# Designing a minibinder against a Methanoregula tetratricopeptide repeat protein

A tryptophan, the largest of the amino acids, sits on a loop near the start of the target, a tetratricopeptide repeat protein from Methanoregula. Beside it, helices present tyrosines, aliphatic side chains and charged groups to a 93-residue minibinder.

Target sequence: MEWIYAKGIPIEAQYLYRKALDYSQRGRDDEALKYLRQSVIIAPGYAKAFFEMGNCCARLGRFDEAREKYERATHIDPRVPAHA

Starting binder: SLVAIADEHLRKLEGVDASDAPDPKRTLRNALKKARAIIEKAEKEGRTLTPAELDAVLEAILDAMVEAEDNPELQAVGKGFLDAFLPEVKSQQ

Folding the sequences together gives this model.
């Protein structure tokens, strides 16, 4: 049970999040966003994933989208920016 | 069983029309076949999936679903497999 739903987020959403971070670290934010979109579809309450989408969008110069993702992330968990 | 779940979703995939975008369908087919092979090996050895085997199945299916982002029918096949697969793996633990 616990390895499937670690910290209340489904493991498949966590896998997609980790894969997106790997792409982002390699400067491939467009690929990272594809993984993050799937992650939040599976887990709509995954505040960290929305926050990372904001980071990817900002690096791509998509500032309106970045703001929307950051707002979604902080609405879900106000502490997310402090942990980034 | 896990093999039966994989076979069911391979059959469902073949009914999806992807004539204009064959690569995402092929990727998902290969992912499901890989999952089936991993599952079949564990069954022949009389054991459950290892964490590494589970990770390999998840990786293949989820990567294929990302590639199929714009195809709802392919998305439904991948999601349907995961929704059946993960509870069955849990029940075998």
């Amino acid at each position: 049970m616990e390895w499937i739903y670690a910290k209340g987020i489904p493991i498949e959403a966590q896998y997609l999040y980790r894969k997106a971070l790997d792409y982002s670290q390699r400067g491939r934010d467009d690929e990272a966003l594809k993984y993050l979109r799937q992650s939040v579809i599976i887990a709509p309450g995954y505040a960290k994933a929305f926050f990372e989408m904001g980071n990817c969008c900002a690096r791509l110069g998509r500032f309106d989208e970045a703001r929307e993702k950051y707002e979604r992330a902080t609405h879900i968990d106000p502490r997310v920016p402090a942990h980034a | 069983s896990l093999v039966a779940i994989a076979d069911e979703h391979l059959r469902k995939l073949e009914g999806v029309d992807a004539s204009d975008a064959p690569d995402p369908k092929r990727t998902l087919r290969n992912a499901l076949k890989k999952a089936r092979a991993i599952i079949e090996k564990a069954e022949k050895e009389g054991r459950t999936l290892t964490p590494a085997e589970l990770d390999a199945v998840l990786e293949a299916i989820l990567d294929a679903m990302v590639e199929a982002e714009d195809n709802p029918e392919l998305q439904a096949v991948g999601k349907g497999f995961l929704d059946a697969f993960l509870p069955e793996v849990k029940s075998q633990q």

Every structure and every verdict on binding here comes from prediction, not measurement. Each design changes the incumbent, the best binder so far, and is compared with it.

## 1. Position 59

What happens on changing the binder's glutamate 59 to alanine, where helix 3 rests against the target's Tyr15?

The design ranks higher and becomes the incumbent. Ala59 still touches the ring, while the binder's Asp63 gains a hydrogen bond to Tyr15 and its Leu86 meets the target's Glu12. A smaller, uncharged side chain may let the helix settle closer.

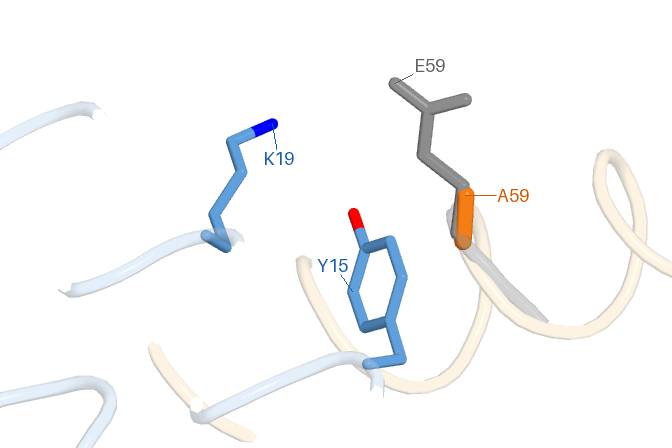
Glutamate 59 to alanine beside the target's Tyr15 and Lys19, with the old side chain gray, the new one orange and target residues blue. Only one of the repeated predictions is pictured each time, with dashes for its possible hydrogen bonds; the discussion ignores those that don't recur across predictions.

## 2. Position 55

The binder's Asp55, also in helix 3, has no lasting contact with the target. What comes of changing aspartate 55 to glutamate?

This design ranks higher and takes over as incumbent. Glu55 lies against the target's Met1, probably because the extra methylene adds reach while preserving the charge.

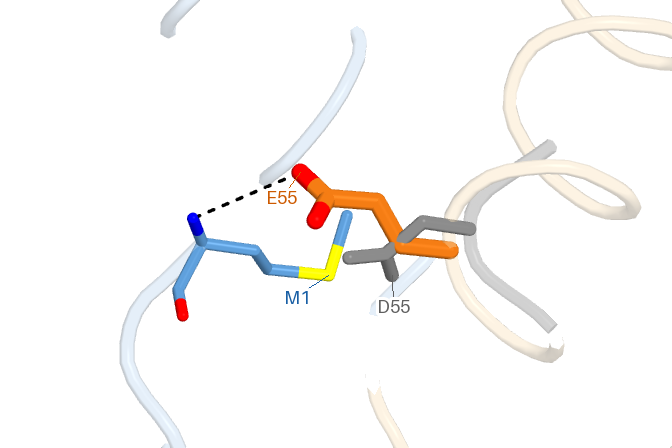
Aspartate 55 to glutamate, with the target's Met1.

## 3. Positions 55 and 86

How does the binder fare with glutamate 55 to leucine and, in helix 4, leucine 86 to arginine? The old residues touch the target's Met1 and Glu12, respectively.

It ranks far lower. Arg86 forms a salt bridge with Glu12, but Leu55 only grazes the target's Tyr15, and the binder's Leu58 loses contact with the target's Ile11. Either change could be responsible; a new salt bridge does not guarantee a better interface.

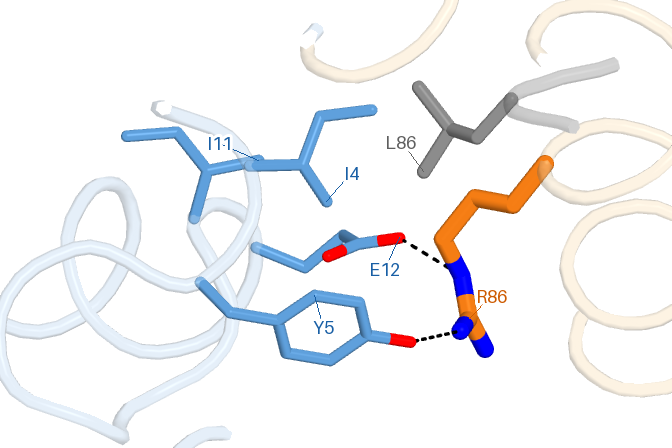
Leucine 86 to arginine, with the target's Ile4, Tyr5, Ile11 and Glu12.

## 4. Position 63

In helix 3, the binder's Asp63 hydrogen-bonds to the target's Tyr15 and Tyr35 and forms a salt bridge with Lys19. What follows from aspartate 63 to asparagine?

The result ranks far lower, with no reliable placement on the target. Asparagine keeps the size but drops the charge and turns an acceptor into a donor, which suggests that this polar cluster needs a carboxylate.

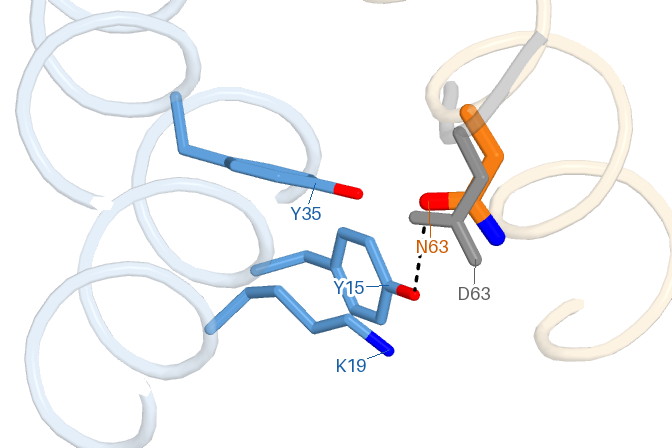
Aspartate 63 to asparagine, with the target's Tyr15, Lys19 and Tyr35.

## 5. Position 49

What about leucine 49 to isoleucine, in a binder loop that makes no steady contact through this residue?

The design ranks about level, so the incumbent stays. Ile49 also stays clear of the target, as expected for a mild swap away from the interface.

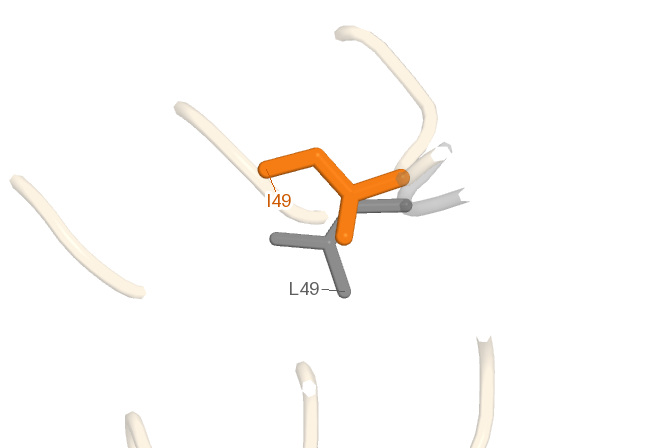
Leucine 49 to isoleucine, with no target residue near enough to draw.

## 6. Position 66

The binder's Val66, in helix 3, nestles against the target's Lys34, Tyr35 and Gln38. What does valine 66 to isoleucine do?

It ranks far lower, and the predicted arrangement of the complex becomes uncertain. The space is probably too snug for another carbon.

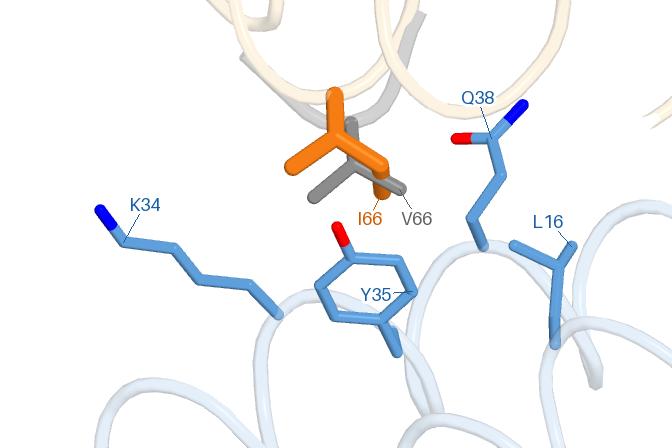
Valine 66 to isoleucine, with the target's Leu16, Lys34, Tyr35 and Gln38.

## 7. Positions 15 and 90

What if the binder takes glycine 15 to glutamate in helix 1 and lysine 90 to glutamine in helix 4? Neither old residue holds a contact in the incumbent.

The pair ranks higher, and both changes carry forward. Gln90 lies against the target's Trp3 and Ile4, where a neutral side chain may sit more comfortably. The binder's Glu15 stays off the target but could steady its own helix, so the credit cannot be divided.

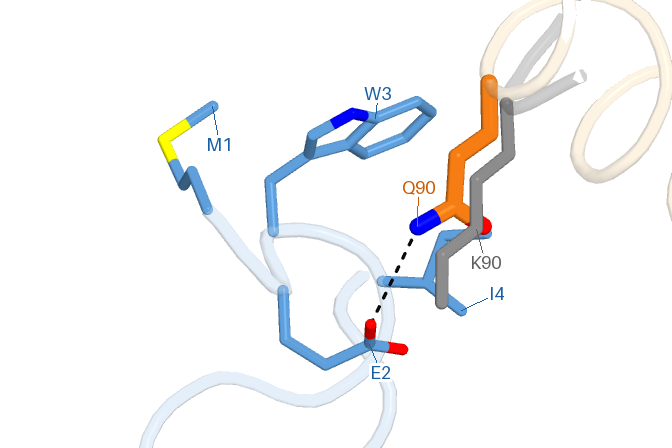
Lysine 90 to glutamine, with the target's Met1, Glu2, Trp3 and Ile4.

## 8. Position 62

The binder's Leu62, in helix 3, sits against the target's Glu12, Tyr15 and Leu16. How does leucine 62 to lysine compare?

Lysine ranks far lower and leaves no trustworthy model of the complex. Although Glu12 offers an opposite charge, the site appears to want a well-fitting nonpolar side chain.

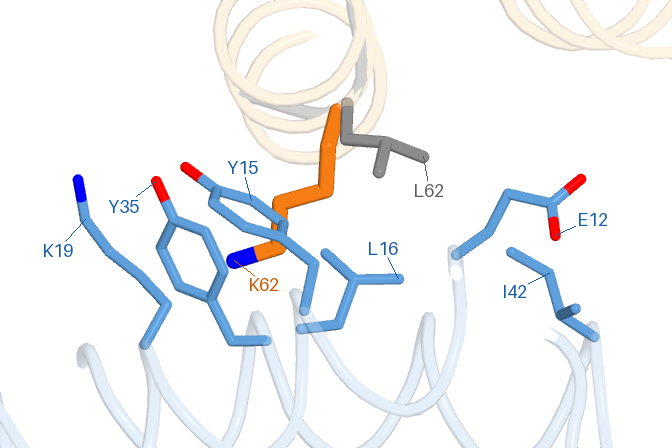
Leucine 62 to lysine, laid onto the earlier design's pose, with the target's Glu12, Tyr15, Leu16, Lys19, Tyr35 and Ile42.

## 9. Positions 62 and 90

What results from leucine 62 to tyrosine together with glutamine 90 to glutamate? The binder's leucine touches the target's Glu12, Tyr15 and Leu16, and its glutamine touches Trp3 and Ile4.

This combination ranks far lower and cannot be placed with confidence. The ring may be too bulky, or the charge unwelcome beside the tryptophan; the design does not separate them.

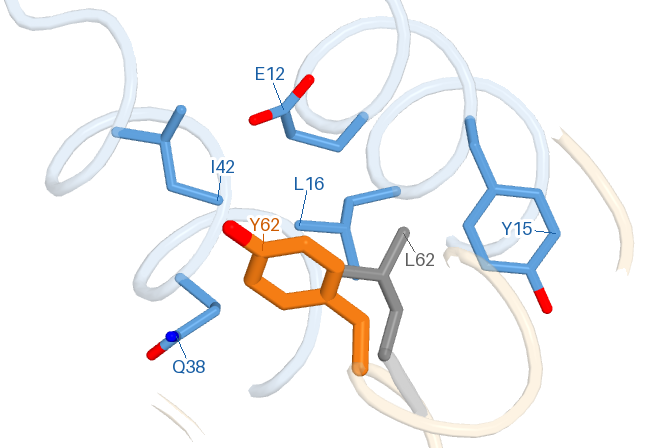
Leucine 62 to tyrosine, with the target's Glu12, Tyr15, Leu16, Gln38 and Ile42.

## 10. Positions 62 and 66

And leucine 62 to tyrosine with valine 66 to methionine? These binder residues lie a turn apart, the first on the target's Glu12, Tyr15 and Leu16, the second on Lys34, Tyr35 and Gln38.

Again the design ranks far lower, without a dependable pose. Both replacements are larger, so crowding is plausible, though neither is tested alone.

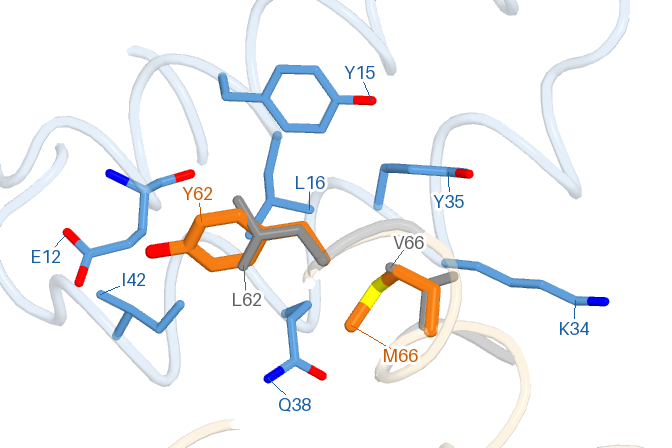
Leucine 62 to tyrosine and valine 66 to methionine, laid onto the earlier design's pose, with the target's Glu12, Tyr15, Leu16, Lys34, Tyr35, Gln38 and Ile42.

## 11. Position 93

The binder ends in Gln93, which only brushes the target's Trp3. What is the effect of glutamine 93 to methionine?

The ranking hardly moves, and the incumbent remains. Met93 does rest on the target's Met1 and Trp3, but contacts between potentially mobile chain ends may be worth little.

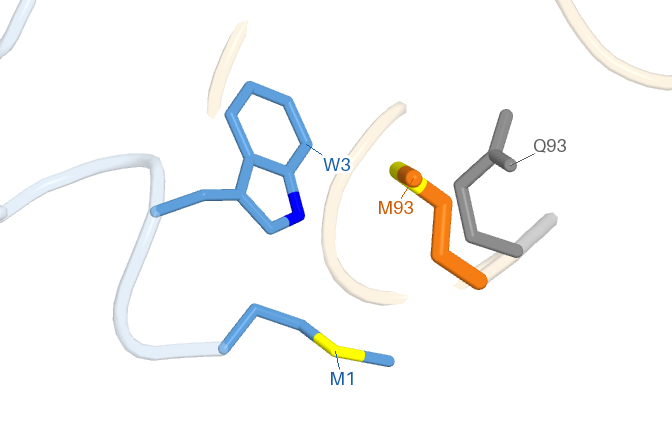
Glutamine 93 to methionine, with the target's Met1 and Trp3.

## 12. Position 62

How does the binder respond to leucine 62 to valine, a smaller side chain facing the target's Glu12, Tyr15 and Leu16?

Valine ranks far lower. It keeps those neighbors and adds Ile42, yet the binder's Asp63 loses the target's Tyr35, and Leu86 loses Glu12. Leucine's shape, beyond its nonpolar character, seems to position the surrounding contacts.

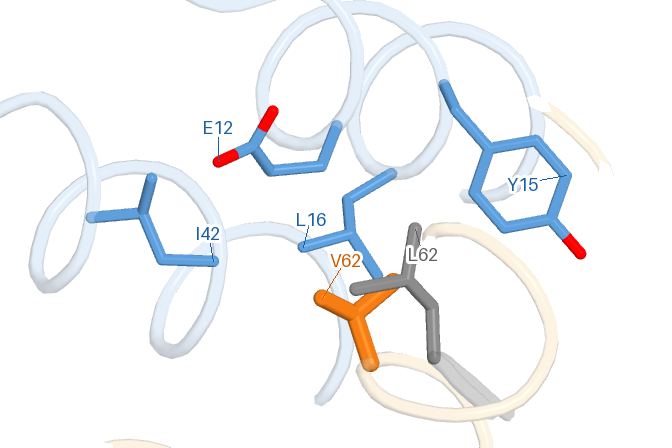
Leucine 62 to valine, with the target's Glu12, Tyr15, Leu16 and Ile42.

## 13. Positions 55 and 69

The binder's Glu55 now just grazes the target's Arg18, while Glu69, in a loop, forms a salt bridge with Arg37. What comes of glutamate 55 to isoleucine plus glutamate 69 to phenylalanine?

Together they rank far lower. Ile55 finds no steady partner, Phe69 leans on Arg37 and Gln38, and the binder's Asp63 stops packing against Tyr35. Losing the salt bridge is a plausible cost, but the change at 55 may contribute.

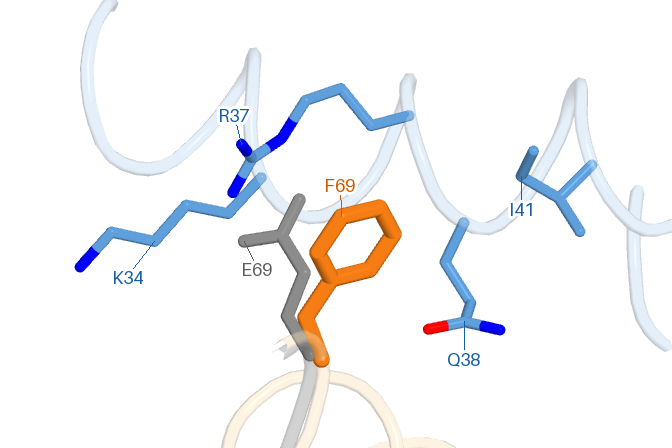
Glutamate 69 to phenylalanine, with the target's Lys34, Arg37, Gln38 and Ile41.

## 14. Position 66

What does valine 66 to isoleucine do now that the incumbent carries Glu15 and Gln90? The valine still touches the target's Lys34, Tyr35 and Gln38.

It ranks far lower here too. This time a pose emerges: Ile66 also reaches the target's Leu16, but the binder's Asp63 loses its salt bridge to Lys19 and its packing on Tyr35, and Leu86 leaves Glu12. The added bulk probably displaces the helix.

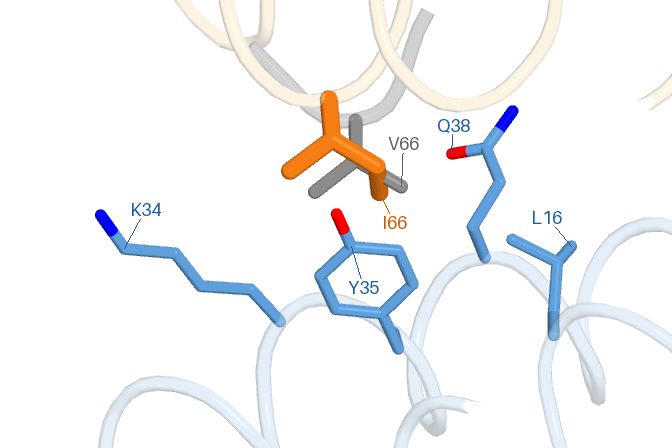
Valine 66 to isoleucine, with the target's Leu16, Lys34, Tyr35 and Gln38.

## 15. Positions 90 and 93

What happens with glutamine 90 to isoleucine and glutamine 93 to valine? The binder's Gln90 lies on the target's Trp3 and Ile4, while Gln93 skims Trp3.

The design ranks lower. Ile90 touches Met1 and Ile4, neither new residue holds Trp3, and the binder's Asp63 loses its salt bridge to Lys19. These short, branched side chains may suit the tryptophan poorly, though that does not explain the distant loss.

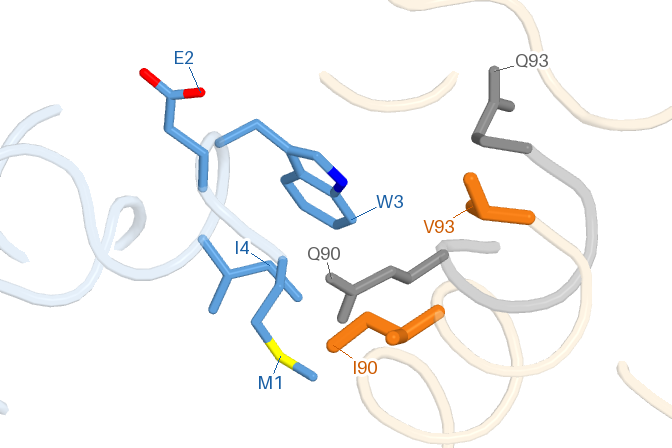
Glutamine 90 to isoleucine and glutamine 93 to valine, with the target's Met1, Glu2, Trp3 and Ile4.

## 16. Position 58

In helix 3, the binder's Leu58 meets the target's Ile11. How does leucine 58 to alanine fare?

Alanine ranks far lower. It makes no steady contact, probably because a methyl group is too short to cover Ile11.

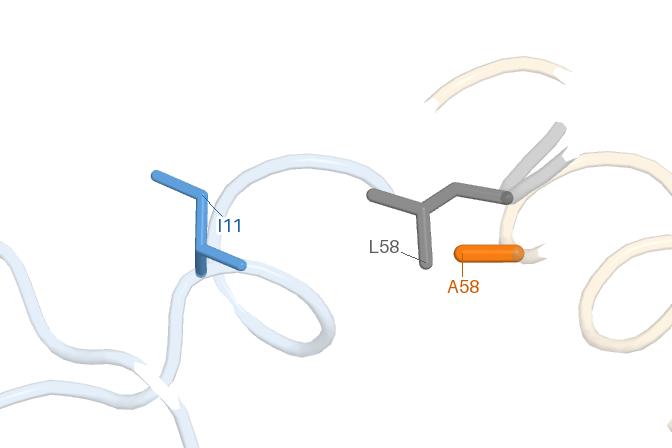
Leucine 58 to alanine, with the target's Ile11.

## What this target wants

Design 7 is the best overall. It ranks far higher than the start and has a confidently predicted interface, carrying glycine 15 to glutamate, aspartate 55 to glutamate, glutamate 59 to alanine and lysine 90 to glutamine.

Final binder: SLVAIADEHLRKLEEVDASDAPDPKRTLRNALKKARAIIEKAEKEGRTLTPAELEAVLAAILDAMVEAEDNPELQAVGKGFLDAFLPEVQSQQ

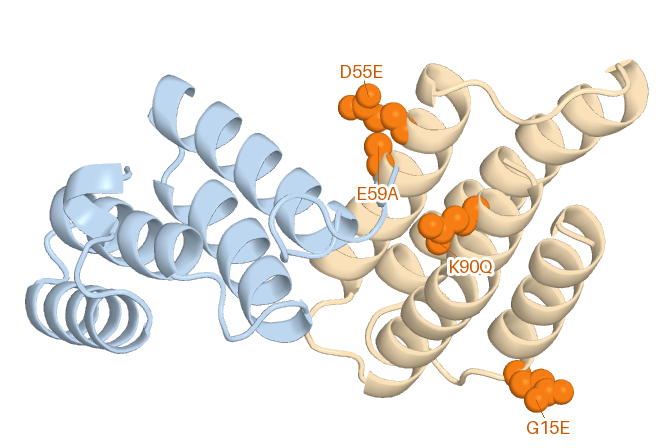
The final complex, with the target pale blue, the binder pale orange and side chains that differ from the start as orange spheres.

The predictions favor a closely fitted helix 3. The binder's Leu58 covers the target's Ile11, a small Ala59 sits on Tyr15, Leu62 fits against Glu12, Tyr15 and Leu16, and Val66 against Lys34, Tyr35 and Gln38. Position 63 needs the charge of aspartate, linking the target's Tyr15, Lys19 and Tyr35.

Around this core, the favored binder has glutamate at 55, Glu69 paired with the target's Arg37, and Gln75 hydrogen-bonded to Gln38. Its Leu54, Leu86, Val89 and Gln90 gather around the target's Trp3, though the evidence for individual residues at these edges is weaker.

The predictions argue against shrinking 58, replacing leucine at 62, enlarging 66 or neutralizing 63, and against adding contacts that cost the network around Asp63.